# Changing a minibinder against a NIPSNAP domain-containing protein

The target is a NIPSNAP domain-containing protein.

Target sequence: MTSQLRIYTMKPGAMEPFVALWREHVVPARAVYGFGVTGSWTTPDGAEFVWVVEFDGDLAAFEAADKAYYDSPERAALPTSPAEYIASMDLRMLAPVA

Starting binder sequence: MSAKEKREAAIEEIRQEKAELLALHPKKSAQIREKFEKLLKKNKGGETRKRLKEEKFKERLALVLKTAAKMTALNNRIKALMAMR

Backbone model:
Amino acid sequence: MTSQLRIYTMKPGAMEPFVALWREHVVPARAVYGFGVTGSWTTPDGAEFVWVVEFDGDLAAFEAADKAYYDSPERAALPTSPAEYIASMDLRMLAPVA
Amino acid sequence: MSAKEKREAAIEEIRQEKAELLALHPKKSAQIREKFEKLLKKNKGGETRKRLKEEKFKERLALVLKTAAKMTALNNRIKALMAMR
Repeated sequence: MTSQLRIYTMKPGAMEPFVALWREHVVPARAVYGFGVTGSWTTPDGAEFVWVVEFDGDLAAFEAADKAYYDSPERAALPTSPAEYIASMDLRMLAPVA
Repeated sequence: MSAKEKREAAIEEIRQEKAELLALHPKKSAQIREKFEKLLKKNKGGETRKRLKEEKFKERLALVLKTAAKMTALNNRIKALMAMR
């Protein structure tokens, strides 16, 4: 199991439309390619969207599936690009604590 | 067969189902694309073309949601089996 932490700083006023896009389109499109959601959160000031994406495989398998998703017709067909809502991203690969 | 060996075999069978589903999805997606290519070629009116593009989007989204639900269920089955270790 390989996981990635995703922290998005949202543009002003973008949280609600972003969460709708994410829930209705991004999550299902990633699920076609084998991704799951470990969890999702916002910070109390409403400025950051935080989620953990997971994949059944090692890092190489995760990276291959991630490339397949970003190159996919499903990603291209999103009604709005997520980048229109996001001011910045911080992405980090995660290892489980044994 | 040991309990561990049975769990590993079950996990591998589910991974095979996921691979089959991932291979099937583009074929179904192509069927939708081909259907609407033919309809759009036959229909040149702007209002009719707008309606056809909206219908294509709806059909494609329904397919994505169906595949996503199946993949998610398979992933949850793998996670449950791994948690028994």

Every structure here, and every gain, loss or lack of effect, is computed rather than measured.

## p.Glu12Gln

Binder Glu12 sits in the first helix and has no steady contact with the target, so does removing its charge matter? The mutant ranks about level with the starting design, which remains the current lead. Gln12 finds no partner either, suggesting that this charge has little bearing on the interface.

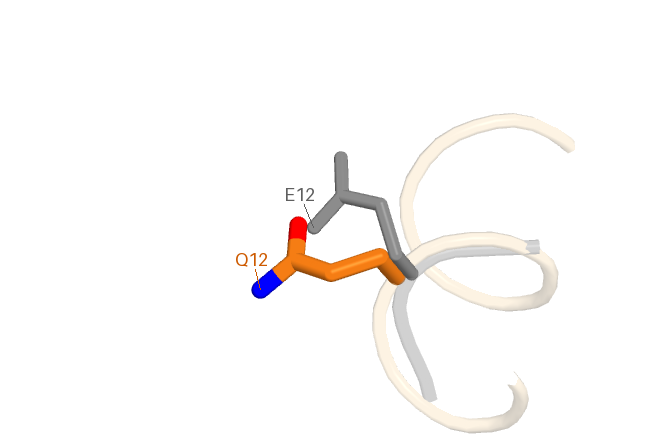
In p.Glu12Gln the old side chain is gray and the new one orange; target residues, blue in close-ups, are too distant to appear here. Only one of the repeated predictions is pictured each time, with dashes for its possible hydrogen bonds; the text follows the consensus of the predictions, so the two can differ.

## p.Val64Ile

In the binder's second helix, Val64 rests against target Pro28. What does a slightly larger isoleucine do there? It is predicted to weaken binding, and valine stays. Ile64 keeps the contact with Pro28 and also reaches target Glu74. The extra carbon may crowd a space that valine already fills.

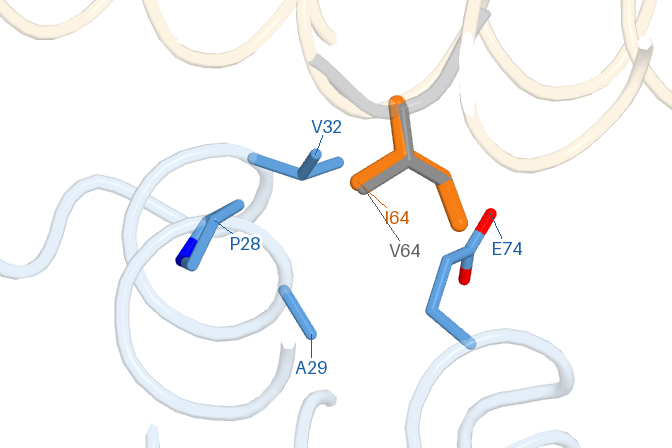
The p.Val64Ile change is shown with target Pro28, Ala29, Val32 and Glu74.

## p.Ala68Arg

A turn farther along, binder Ala68 also lies against target Pro28. How does a long, charged arginine fare in its place? By the model, this mutant is far less likely to bind, and it is dropped. No reliable bound arrangement emerges, so its contacts cannot be read. Probably the helix approaches the target too closely here to admit arginine.

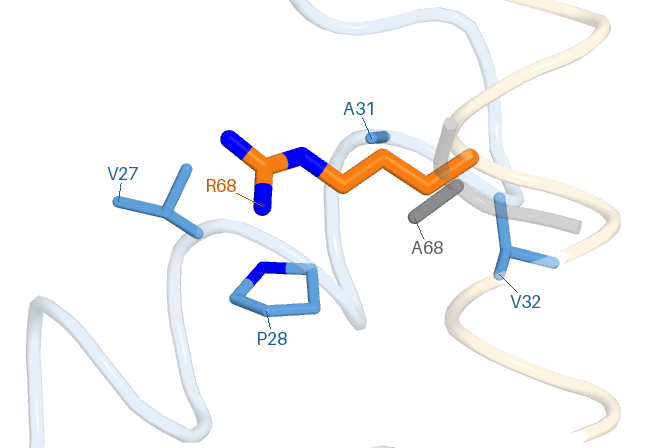
Target Val27, Pro28, Ala31 and Val32 are drawn around p.Ala68Arg.

## p.Lys56Glu

What follows from reversing the charge of binder Lys56, a second-helix residue with no lasting target contact? The change is predicted to be helpful, and the mutant becomes the current lead. Glu56 has no target partner either, so contacts do not explain the gain. One possibility is that glutamate steadies the helix by pairing with the binder's own Lys53 or Arg60.

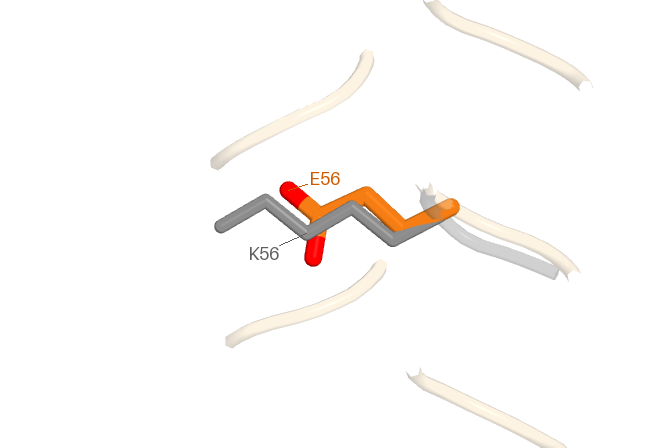
The p.Lys56Glu change appears with no target residue near enough to draw.

## p.Glu17Gln + p.Met82Lys

Binder Glu17, in the first helix, has no steady target partner, while Met82, near the end of the second, only grazes target Asp56. What happens when they become glutamine and lysine? The pair is predicted to strengthen binding, and both changes join the current lead.

Lys82 forms a salt bridge with target Asp56, Gln17 stays out of contact, and binder Lys79 loses its packing against target Met1. The new charge pair is a plausible source of the gain, though the effects of the two changes cannot be separated.

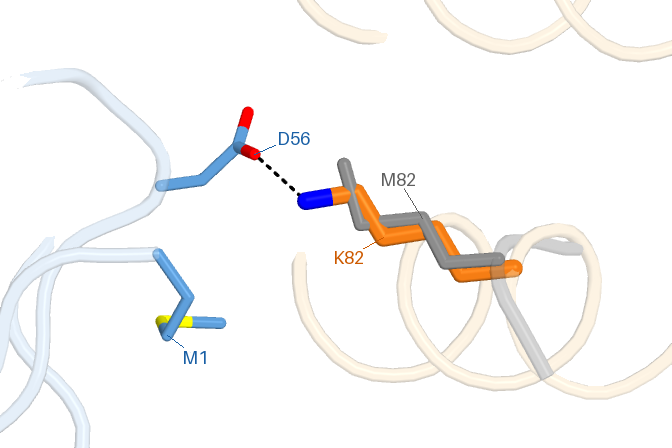
The p.Met82Lys change is shown beside target Met1 and Asp56.

## p.Ala68Tyr + p.Lys82Phe

Binder Ala68 meets target Pro28, and binder Lys82 now pairs with target Asp56. What if both become aromatic? The mutant ranks far lower than the current lead, and neither change is kept.

Tyr68 touches target Val27, Pro28 and Ala31, while Phe82 gives up the salt bridge and gains nothing steady. Binder Leu22, Phe57 and Met71 lose their contacts with target Tyr33, Pro79 and Ala31, respectively. Bulk at position 68 may shift the binder, which would fit the arginine result, but the lost charge pair could also contribute.

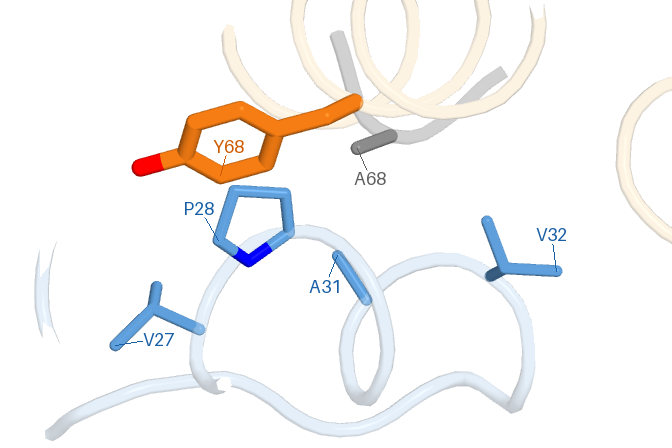
The p.Ala68Tyr change is drawn with target Val27, Pro28, Ala31 and Val32.

## p.Ser29Val + p.Gln31Lys

In the binder's first helix, Ser29 brushes target Glu74 and Gln31 has no regular target contact. Do a nonpolar valine and a positive lysine alter the outlook? The pair is predicted to be harmless but no help, so the current lead stands. Val29 only skims Glu74 and Lys31 finds no partner; both seem too peripheral to count for much.

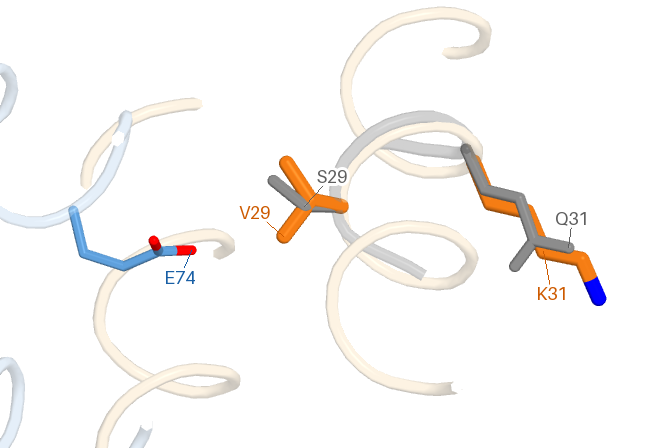
Target Glu74 accompanies p.Ser29Val + p.Gln31Lys.

## p.Lys66Thr

Binder Lys66 lies between interface residues of the second helix without engaging the target itself. How does a short, uncharged threonine compare? The ranking hardly moves, and lysine is retained. Thr66 makes no steady target contact either. Binder Phe57 parts from target Pro79, apparently at little cost.

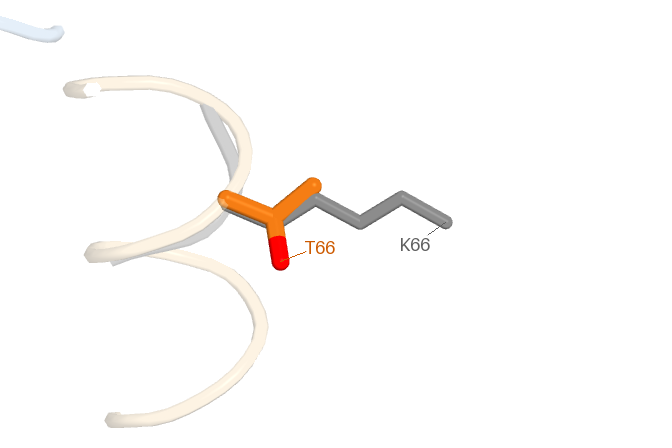
The p.Lys66Thr change is shown with no target residue in drawing range.

## p.Lys18His

From the first helix, binder Lys18 lightly touches target Gly34 and Asp56. What does histidine do in this spot? The mutant is predicted to bind much more weakly and is set aside. His18 settles against Gly34 but no longer reaches Asp56. A shorter, mostly neutral side chain may forfeit lysine's attraction to that acidic residue, which can act even without a steady salt bridge.

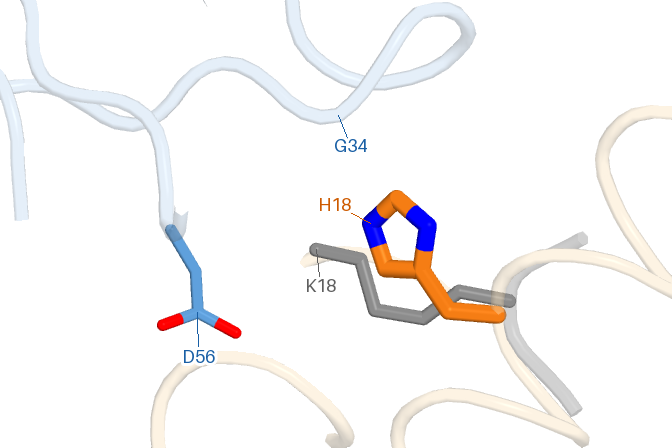
Target Gly34 and Asp56 are shown near p.Lys18His.

## p.Glu13Arg + p.Lys66Thr

Neither Glu13 in the binder's first helix nor Lys66 in its second holds a target contact. Does reversing one charge while removing the other have an effect? By the model, the mutant is about as likely to bind as the current lead, which stays in place. Arg13 and Thr66 both remain off the interface, probably explaining the indifference.

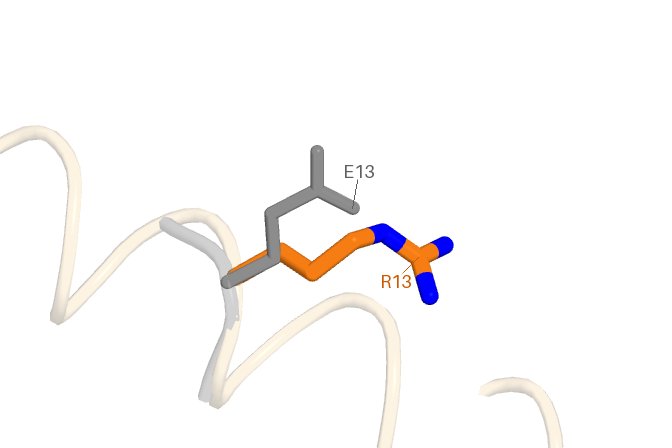
The p.Glu13Arg change is pictured with no target residue close by.

## p.Ser29Val

How does valine fare as a lone replacement for binder Ser29, which just reaches target Glu74? Predicted binding is essentially unchanged, and serine stays. Val29 has the same glancing contact, and binder Leu22 picks up packing against target Val32. As in the earlier pair, this position seems to accept either small side chain.

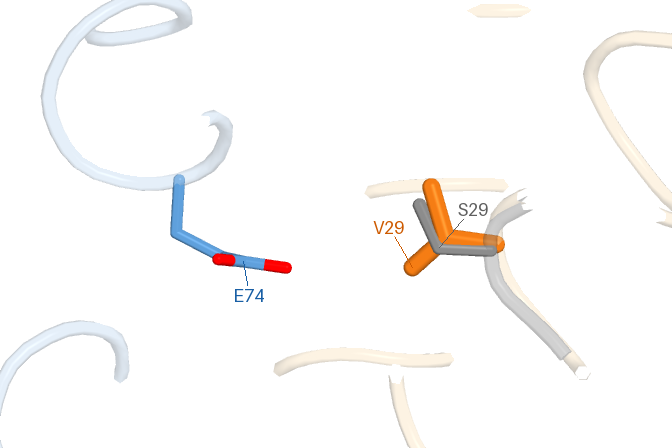
The p.Ser29Val change is drawn alongside target Glu74.

## p.Phe36Tyr

Binder Phe36, in the first helix, has no sustained contact with the target. Does adding a hydroxyl to its ring make a difference? The change is predicted to be harmless, without a gain, and is not carried forward. Tyr36 also stays clear of the target, and the similar ring presumably serves the fold equally well. Binder Phe57 again lets go of target Pro79 with no evident penalty.

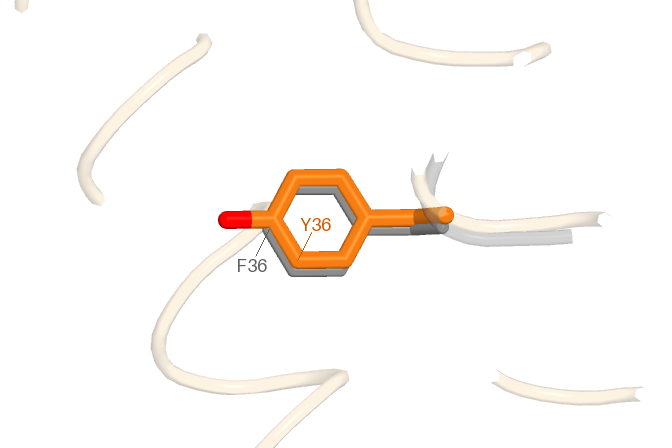
No target residue is near enough to appear with p.Phe36Tyr.

## p.Val64Tyr + p.Thr67Val

On the binder's second helix, Val64 contacts target Pro28 and Thr67 contacts target Val32. What comes of a large ring at the first site and a nonpolar side chain at the second? Together they are predicted to be very harmful, and both are discarded.

Tyr64 hydrogen-bonds to target His25 and spreads over target Pro28, Ala29, Val32 and Glu74, while Val67 still meets Val32. The binder's own His25 gains packing against target Glu74, and binder Phe57 loses target Pro79. Given the isoleucine result, crowding at position 64 is a reasonable suspect, though this pair alone cannot establish it.

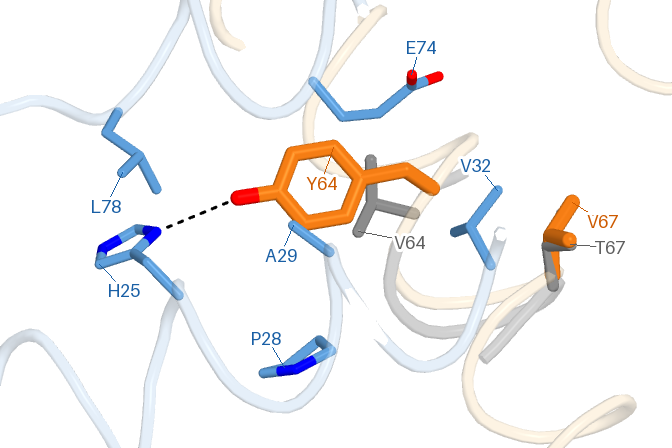
Target His25, Pro28, Ala29, Val32, Glu74 and Leu78 are drawn with p.Val64Tyr + p.Thr67Val.

## p.His25Arg

Binder His25, in the first helix, leans on target Val32 and hydrogen-bonds to target Glu74. How does arginine serve between these nonpolar and acidic neighbors? It is predicted to weaken binding greatly, so histidine remains.

Arg25 lies against Glu74 and forms a salt bridge with it, but leaves Val32, which binder Leu22 now touches. The compact histidine ring may satisfy both neighbors in a way that a flexible, charged chain cannot.

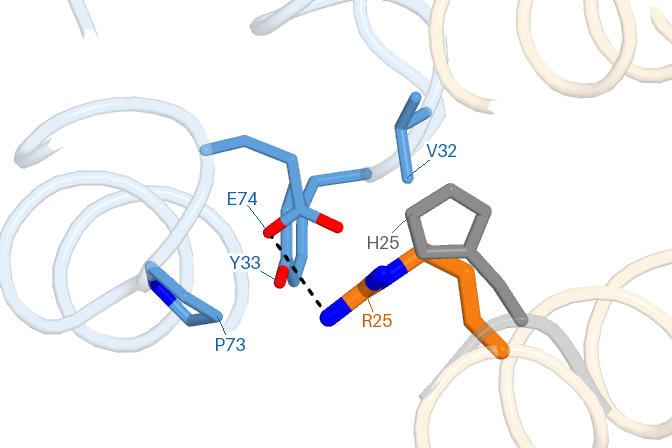
The p.His25Arg change is shown among target Val32, Tyr33, Pro73 and Glu74.

## p.Val64Tyr

What happens when tyrosine replaces binder Val64 against target Pro28, with binder Thr67 left alone? This mutant ranks far below the current lead and is not kept.

Tyr64 contacts target Pro28, Ala29, Val32 and Glu74, while binder Phe57 loses target Pro79 and binder Leu61 loses target His25. Tyrosine alone is therefore enough for a large predicted loss. Both larger residues tried here touch more of the target yet do worse, suggesting that they prop the helix out of its preferred position.

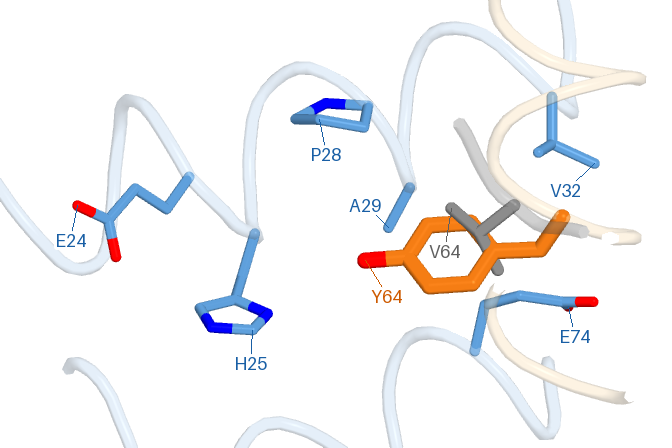
Target Glu24, His25, Pro28, Ala29, Val32 and Glu74 surround p.Val64Tyr.

## p.Pro26Ala

Binder Pro26 follows His25 in the first helix and makes no steady target contact. What does exchanging it for alanine do? By the model, the mutant is more likely to bind, and it becomes the current lead.

Ala26 has no target partner, but binder Leu22 adds packing against target Val32, and binder His25 against target Glu74. Removing proline's backbone constraint may let this stretch settle better. Each added contact has also appeared in mutants that did not improve, so neither is a full explanation.

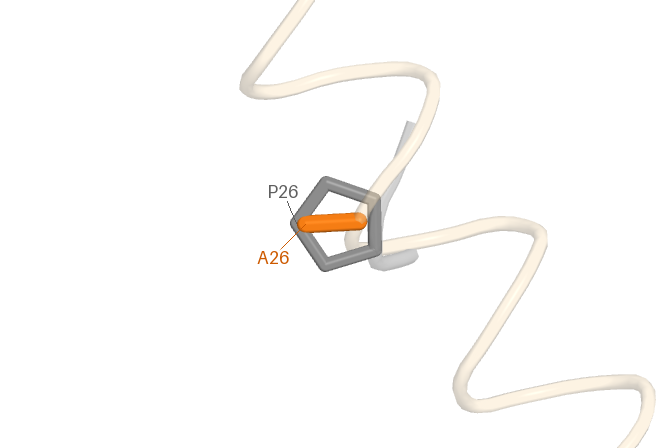
The p.Pro26Ala change is shown without any nearby target residue.

## p.Phe57Met

In the current lead, Phe57 on the binder's second helix lies against target His25 and Pro79. How does flexible methionine compare with the ring? The two designs rank about equally, and phenylalanine is kept. Met57 holds only Pro79, while binder Val64 gains contact with target Val32 and Glu74. Another nonpolar side chain appears adequate here, perhaps helped by small shifts in packing.

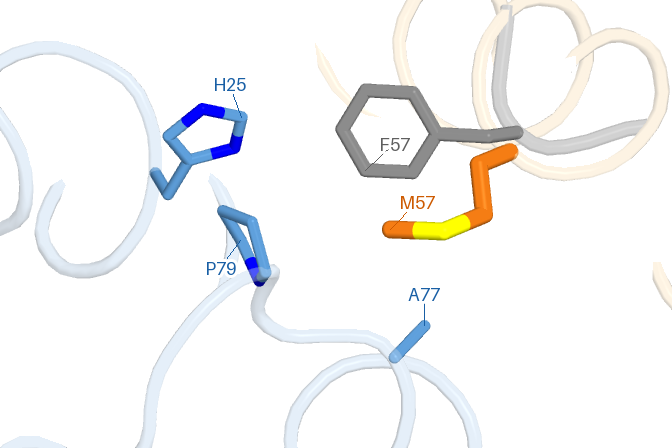
The p.Phe57Met change is drawn with target His25, Ala77 and Pro79.

## p.Glu17Gln + p.Pro26Ala + p.Lys56Glu + p.Met82Lys

The best design overall carries these four changes and ranks far higher than the starting design, with a confidently predicted interface.

Final binder sequence: MSAKEKREAAIEEIRQQKAELLALHAKKSAQIREKFEKLLKKNKGGETRKRLKEEEFKERLALVLKTAAKMTALNNRIKALKAMR

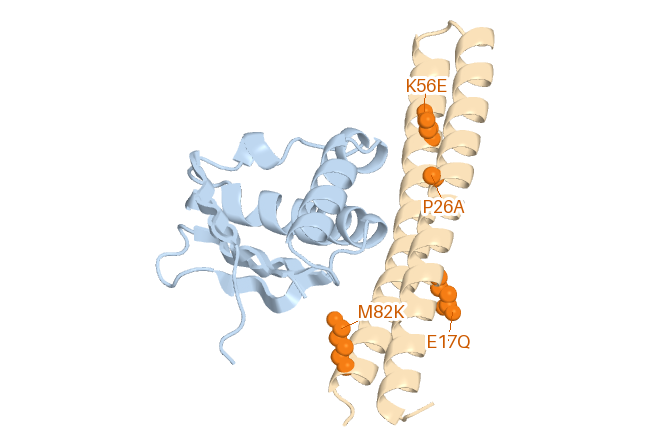
The final complex shows the target in pale blue and the binder in pale orange, with side chains that differ from the start as orange spheres.

What, then, does this target want from a binder? The predictions favor a close, largely nonpolar fit over target Pro28, Ala31, Val32 and Tyr33, supplied by binder Leu22, Val64, Leu65, Thr67, Ala68 and Met71. Small side chains do best at binder positions 64 and 68. Beside this patch, binder Leu61 and Phe57 cover target His25, and Phe57 also meets target Pro79, with methionine an acceptable substitute.

Around that center, the predictions favor well-matched polar groups. Binder His25 spans target Val32 and Glu74, and binder Asn75 hydrogen-bonds to the backbone of target Gly34. Positive side chains suit the acidic patch: binder Arg15 and Lys82 pair with target Asp56, against which binder Ile78 also rests, and binder Lys79 pairs with target Glu54. Away from direct contact, alanine at binder position 26 and glutamate at 56 are preferred.

The changes to avoid, by the model, are added bulk at binder positions 64 and 68, arginine for His25 and histidine for Lys18. Extra contacts, even a salt bridge, need not improve predicted binding when they come at the expense of the existing fit.